Substitutions in a nanobody against flagellar protein FlgN

The target is flagellar protein FlgN from Oscillospiraceae, possibly a single domain of it: MLSEQTVMSALVTERKMYTALTELLETTGELSEALSRQDQVSFQLYLGMRQDMLNQLAECKAILKKQCAELPEKEGNALRGVLSGETPEDDGVQRLADQVRRNRELWQKAVLADRLANQRLGGKKSFYAGKRPHT

The starting binder is a nanobody, numbered sequentially along its chain: QVQLVESGGGLVQSGDSLRLSCTASGRISSNIIMGWYRQAPGKRRELVADIVSGGAAIYADSVKGRFTISRDNTKDTVYLQMNSLKPEDTAVYYCNAWNFSTLSEYWGKGTQVTVSS

Folding the sequences together gives this model.
């Protein structure tokens, strides 16, 4: 049984990830448009902003991993299950589970957007391919 | 503004195939992800498949190997080929388009797929 404090702490972190994911997607679109108009200054700006959002996602992932590891084994395994997208048994964790599922969907969209942007650059593989917010 | 019109749903038996179509009206940006979601009664709407104009696609684990999404950019149309249908695939299937540079999202009205055992 996960405590309310544990669930809310994880939810705060997942909401920070939501913000970073939406900014990552918007920035990827802007980067693609800067390429099409040959705006090198904007391209470099958006590339830096994209890296900042990726760093923020990595930090959030590390916080959640530490939170799971610091819990007693049973509670830590339960939290890992919810964070990996499993359906919760407890209605008290439904808001967290909803945010996790939305963030996983947004990450899948970010991978696709990156693949399209790379095709426009002449074709390097997306460096997002091995980096999911919840692995 | 983008309007999405789905077609191709129906009643089939387990093991059958169906092909859904979704045609977009209006100007389609190259920064649009198009795809399919589904919602079974009493369940949450879930992603089935997404595709970008360059052809890269992602699938939900539950449909990998059975469903194929494709996109005809000349007709502004996406297709979902659904093979080896199972009763658990029964749902309303919604077309979705999402512009990742403006974060604008568009939904079709849905088409019912019913798979009897």
């Amino acid at each position: 049984m996960l405590s309310e404090q544990t669930v809310m702490s994880a939810l705060v972190t997942e909401r920070k990830m939501y913000t970073a994911l939406t900014e990552l997607l918007e920035t990827t679109g802007e980067l693609s448009e800067a390429l099409s108009r040959q705006d090198q200054v904007s391209f470099q700006l958006y590339l830096g902003m994209r890296q900042d959002m990726l760093n923020q996602l990595a930090e959030c992932k590390a916080i959640l991993k530490k939170q799971c590891a610091e819990l007693p084994e049973k509670e830590g395994n339960a939290l890992r299950g919810v964070l990996s997208g499993e359906t919760p048994e407890d209605d008290g964790v439904q808001r967290l589970a909803d945010q996790v599922r939305r963030n996983r969907e947004l990450w899948q969209k970010a991978v696709l957007a990156d693949r399209l942007a790379n095709q426009r650059l002449g074709g390097k593989k997306s460096f997002y391919a091995g980096k999911r917010p919840h692995t | 503004q983008v309007q999405l019109v789905e077609s191709g749903g129906g009643l089939v038996q387990s093991g059958d195939s169906l092909r859904l179509s979704c045609t977009a009206s209006g100007r389609i940006s190259s920064n649009i992800i198009m795809g399919w979601y589904r919602q079974a009664p009493g369940k949450r709407r879930e992603l089935v498949a997404d595709i970008v104009s360059g052809g890269a696609a992602i699938y939900a684990d539950s449909v990998k190997g059975r469903f194929t999404i494709s996109r005809d950019n000349t007709k502004d149309t996406v297709y979902l080929q659904m093979n080896s249908l199972k009763p658990e695939d029964t749902a309303v299937y919604y077309c979705n388009a999402w512009n990742f540079s403006t974060l604008s999202e568009y939904w079709g009205k849905g088409t019912q797929v019913t798979v009897s055992s």

All structures and binding changes described here are computed predictions, not experimental observations.

1. Q: Is D50Y, in the binder's CDR2, a good idea or a bad idea for binding? A: A bad idea; predicted binding drops sharply. In the starting design, D50 forms a salt bridge with target K109, whereas the tyrosine variant cannot be placed reliably on the target. Losing the negative charge, adding a bulky ring, or both could be responsible. The starting design remains the template, meaning the best design so far and the one on which the next variant is built.

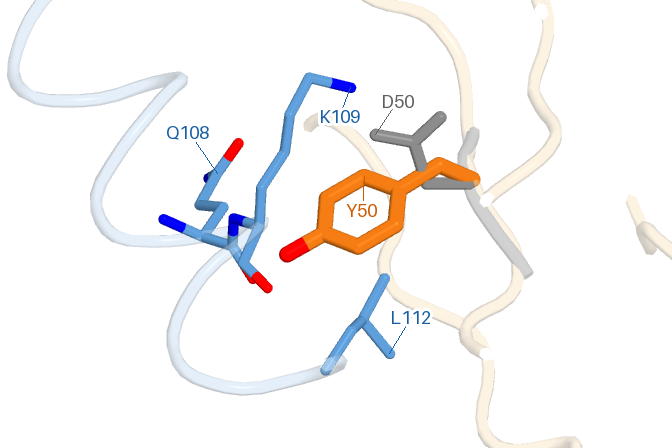
D50Y laid onto the template's pose near target Q108, K109 and L112, with the old side chain gray, the new one orange and target residues blue. The close-ups each come from a single predicted structure, whose polar contacts are dashed; the text follows the consensus of the predictions, so the two can differ.

2. Q: Is binding better after F100H in the binder's CDR3, or not? A: It is predicted to be much worse. F100 rests against target L25, T28, G29, A113 and L116, a largely nonpolar patch of helical surface. With histidine, no dependable binding arrangement emerges. Its ring is smaller and more polar, and probably a poor match for that patch. The template keeps F100.

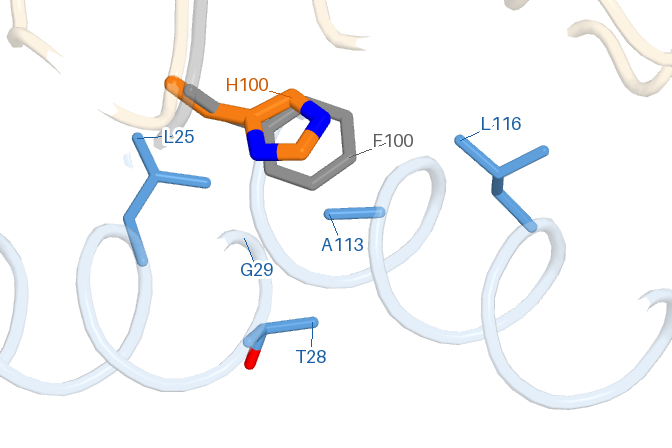
F100H with target L25, T28, G29, A113 and L116.

3. Q: Will V52Y in CDR2 let the binder engage the target more strongly? A: No, far less strongly, according to the prediction. V52 lies against target L112 and L116, a natural pairing of aliphatic side chains. The variant's position on the target is uncertain, so its contacts offer no explanation, but tyrosine may be too large for a space that valine fits. V52 stays.

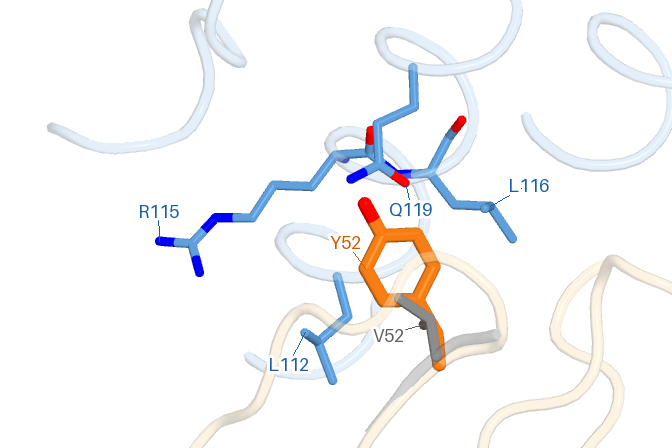
V52Y laid onto the template's pose, beside target L112, R115, L116 and Q119.

4. Q: How about I58F in the binder's CDR2: good idea or bad? A: A good idea; predicted affinity rises. I58 contacts target Q108, V111 and L112. F58 keeps Q108 and L112 but gives up V111, and binder I33 also loses its contact with target L112. These losses do not explain the gain, although a flat ring may cover the remaining helical surface better than a branched chain. The I58F variant becomes the template.

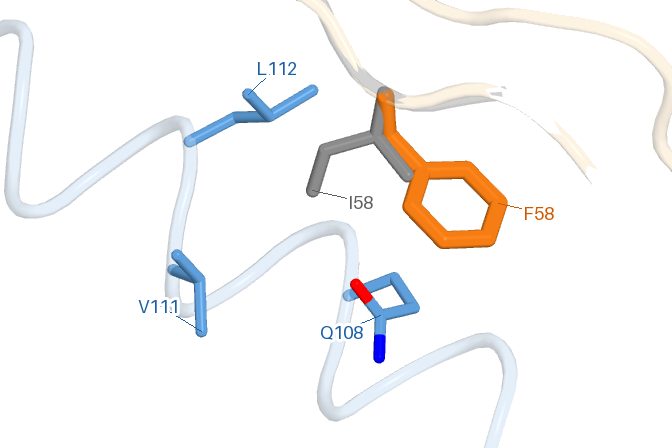
I58F with target Q108, V111 and L112.

5. Q: Does binding improve after W98Y in the binder's CDR3, or not? A: Yes, the predicted improvement is large. W98 sits against target L25, L106 and K109, and Y98 retains L25 and K109. New contacts appear elsewhere: binder R44 meets target Q94, and binder L103 meets target T22 and E26. The smaller aromatic side chain plausibly lets other parts of the binder settle closer to the helices. W98Y joins I58F in the template.

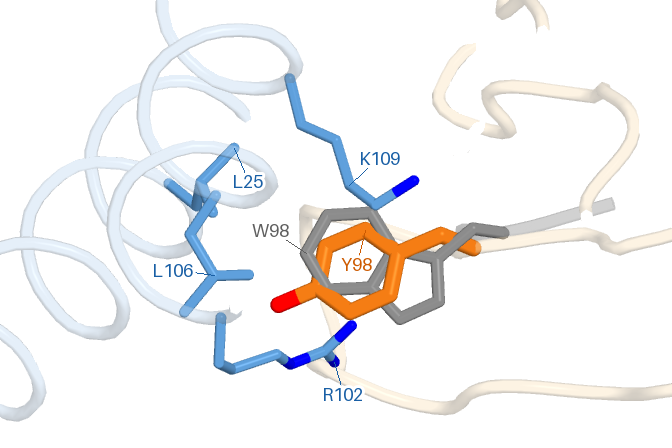
W98Y with target L25, R102, L106 and K109.

6. Q: Will the binder hold the target more strongly with E105G in its CDR3? A: No, it is expected to hold far less strongly. Binder E105 makes a salt bridge with target R102, and the glycine variant has no well-defined placement. Glycine removes the carboxylate and makes the backbone more flexible, either of which could unsettle this part of the interface. The template is unchanged.

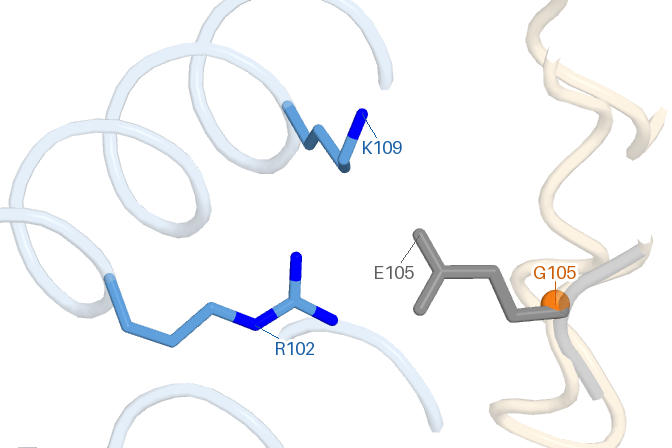
Binder E105G laid onto the template's pose, near target R102 and K109.

7. Q: Is I51R in the binder's CDR2 a good move or a bad one? A: A bad one; computed binding falls steeply. I51 only grazes target L112. In the variant, the binder adopts a different pose, with R51 hydrogen bonding to target S84. Position 51 usually points into a nanobody's own core, so a long, charged side chain may disturb the support for CDR2. A new hydrogen bond need not mean a better interface, and I51 stays.

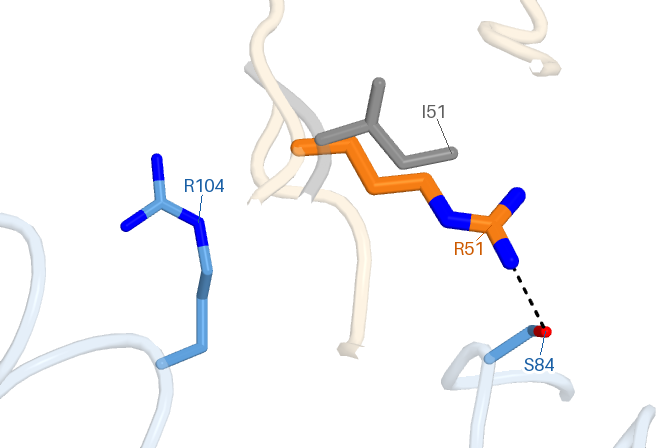
I51R with the template laid onto the variant's pose, near target S84 and R104.

8. Q: Is binding better with S30A in the binder's CDR1, or not? A: Not better; it is predicted to be essentially unchanged. S30 hydrogen bonds to target R120 through both its backbone and its side chain. Alanine lacks the hydroxyl but preserves the backbone bond, which suggests that the side-chain bond adds little. The template keeps S30.

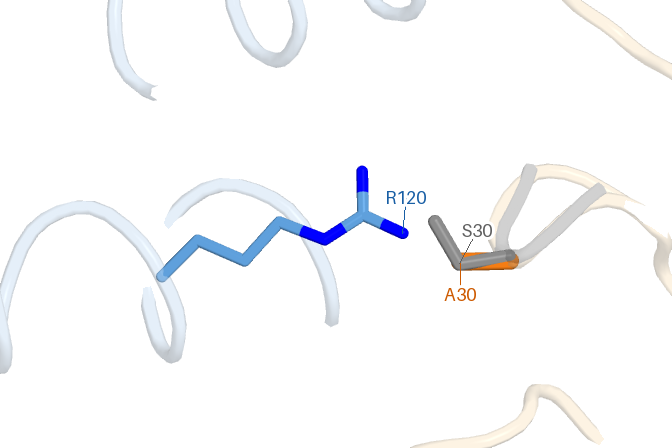
S30A with target R120.

9. Q: Will F100L in CDR3 make the binder engage more strongly? A: No, less strongly in the prediction. In the current template, F100 covers target L25, T28, G29, A113 and L116, and its backbone hydrogen bonds to that of target E26. Leucine retains only L25 and A113, and the backbone bond from binder S30 to target R120 also disappears. Binder Y37 gains a hydrogen bond to target R102 and binder Y98 reaches target L106, but these apparently cannot make up for the losses. F100 is retained.

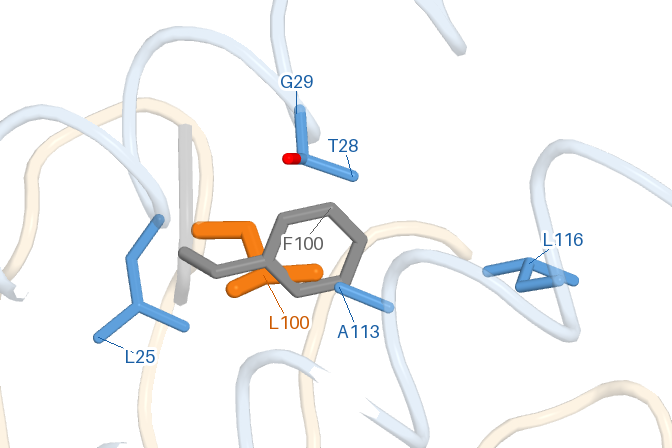
F100L with target L25, T28, G29, A113 and L116.

10. Q: Take S101I in the binder's CDR3: good idea or bad for binding? A: Bad; predicted affinity drops a long way. In the template, S101 just brushes target E26, G29 and E33. With isoleucine the binder shifts, leaving I101 in faint contact with target W107. Target R120 loses its hydrogen bonds to binder N31 and the S30 backbone, and binder R44 no longer rests on target R101. A larger, nonpolar side chain may be hard to accommodate beside this acidic stretch. S101 stays.

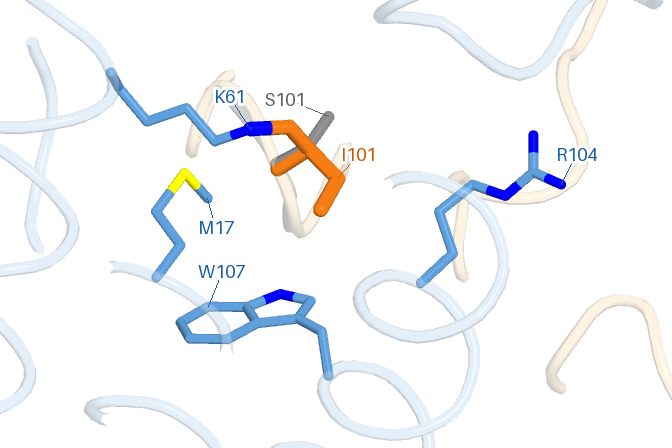
S101I with the template laid onto the variant's pose, near target M17, K61, R104 and W107.

11. Q: Is binding any better after S30D in the binder's CDR1? A: No, it is computed to be far worse. S30 hydrogen bonds to target R120, so aspartate might seem a ready partner for a salt bridge, yet the variant finds no convincing docked position. Since alanine is tolerated, the missing hydroxyl is an unlikely cause, and the added bulk or charge is more plausible. The substitution is not carried forward.

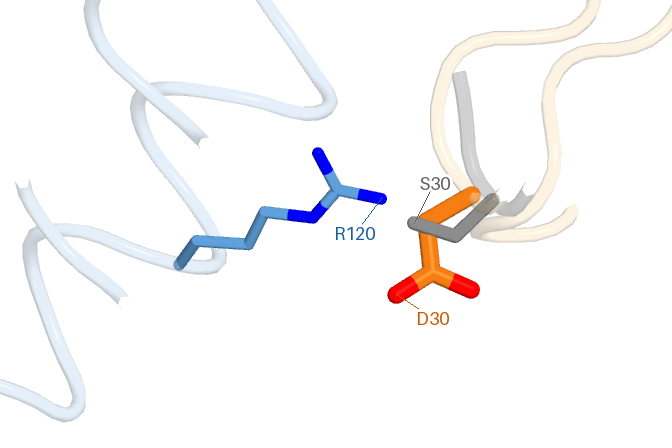
S30D laid onto the template's pose, beside target R120.

12. Q: Will F100N in CDR3 give the binder a stronger hold? A: No, the predicted hold is much weaker. Phenylalanine spans the target patch around L25, A113 and L116 and makes a backbone bond to target E26, while the asparagine variant cannot be positioned with any certainty. Together with histidine and leucine, this suggests that a smaller nonpolar side chain is costly here and a smaller polar one far more so. The template stands.

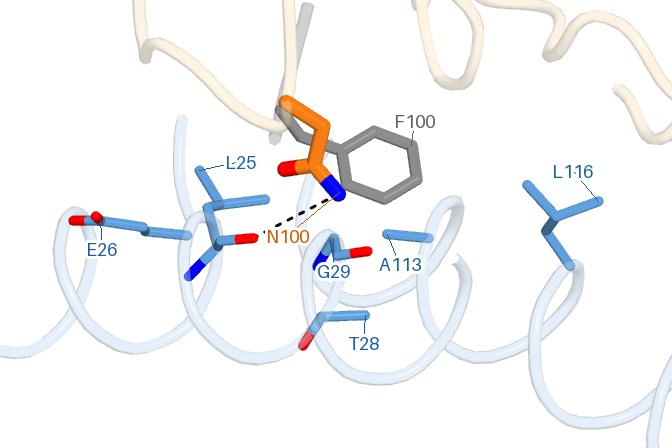
F100N with target L25, E26, T28, G29, A113 and L116.

13. Q: Is F100Y in the binder's CDR3 a good idea or a bad one? A: Neither, really; predicted binding holds steady. Y100 keeps target L25, G29 and A113 and the backbone bond to target E26. It gives up target T28 and L116, and binder R44 loses its packing against target R101. A six-membered aromatic ring seems to be what matters, with the hydroxyl bringing no net benefit. The template keeps F100.

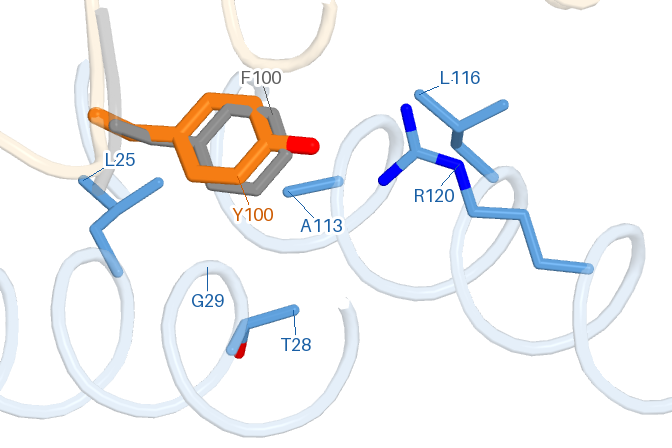
F100Y with target L25, T28, G29, A113, L116 and R120.

14. Q: Does I33W in the binder's CDR1 make binding better, or not? A: It makes modelled binding much worse. I33 leans on target K109, the lysine that binder Y37, D50 and Y98 also contact. No trustworthy arrangement emerges with tryptophan, whose large double ring probably crowds this busy part of the interface. I33 stays.

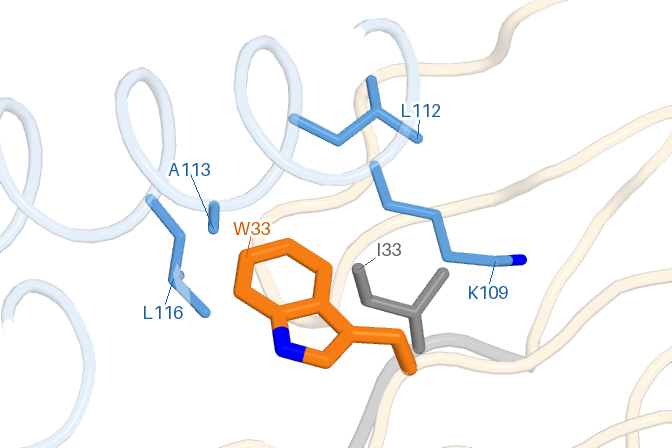
I33W laid onto the template's pose, near target K109, L112, A113 and L116.

15. Q: Will A57D in CDR2 let the binder engage the target more strongly? A: No, it is predicted to engage far less strongly. A57 makes only glancing contact with target L112 and R115, and the aspartate variant's placement is unresolved. Such light contacts do not explain so large a loss. A charge beside the leucine may be unfavorable despite the nearby arginine, or the loop may change shape. A57 is retained.

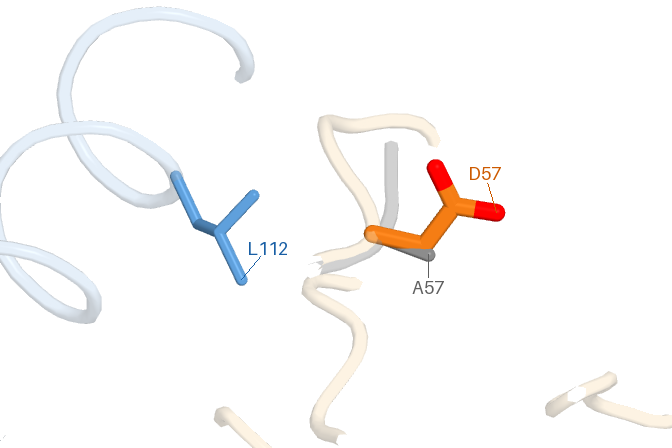
A57D laid onto the template's pose, beside target L112.

16. Q: How about S30T in the binder's CDR1: good or bad for binding? A: Bad; expected affinity falls sharply. Where S30 hydrogen bonds to target R120, T30 has no consistent partner, and the binder shifts. Binder Y37 loses contact with target E105, and binder R44 loses both its contact with target Q94 and its salt bridge to target D98. With alanine tolerated and aspartate and threonine both costly, this position appears to need a very small side chain. S30 stays.

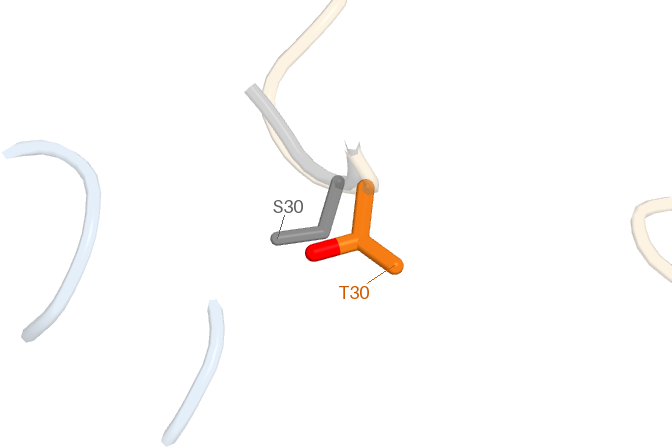
S30T with the template laid onto the variant's pose and no target residue close enough to be drawn.

The best design overall is I58F/W98Y, predicted to bind far better than the starting design, with a confidently modelled interface: QVQLVESGGGLVQSGDSLRLSCTASGRISSNIIMGWYRQAPGKRRELVADIVSGGAAFYADSVKGRFTISRDNTKDTVYLQMNSLKPEDTAVYYCNAYNFSTLSEYWGKGTQVTVSS

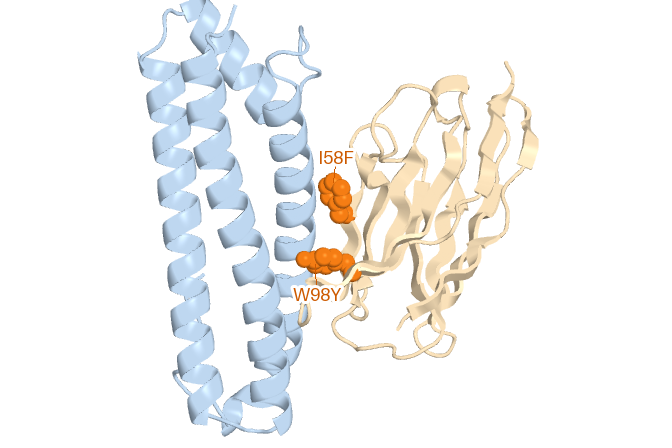
The whole final complex, with the target pale blue, the binder pale orange and the I58F/W98Y side chains as orange spheres.

The predictions favor a binder that lays well-fitted nonpolar side chains along the target's helices. Binder position 100 calls for phenylalanine or tyrosine against target L25, G29 and A113. Tyrosine is preferred to tryptophan at binder position 98, beside target L25 and K109, and phenylalanine to isoleucine at position 58, beside target Q108 and L112. Binder I33, on target K109, and binder V52, on target L112 and L116, do much better than the large aromatics tried in their place.

The predictions also favor keeping the acidic side chains that pair binder D50 with target K109 and binder E105 with target R102. A very small residue, serine or alanine, suits binder position 30, whose backbone bonds to target R120. Binder N31, Y37, R44, L47, A56 and L103 complete the modelled interface, though no variant tests them directly.

The changes to avoid, by these predictions, are smaller or strongly polar side chains at binder position 100, bulky rings at 33, 50 and 52, glycine at 105, and threonine or aspartate at 30. Light contact with the target does not make a position free to change: I51R, A57D and S101I each weaken predicted binding greatly.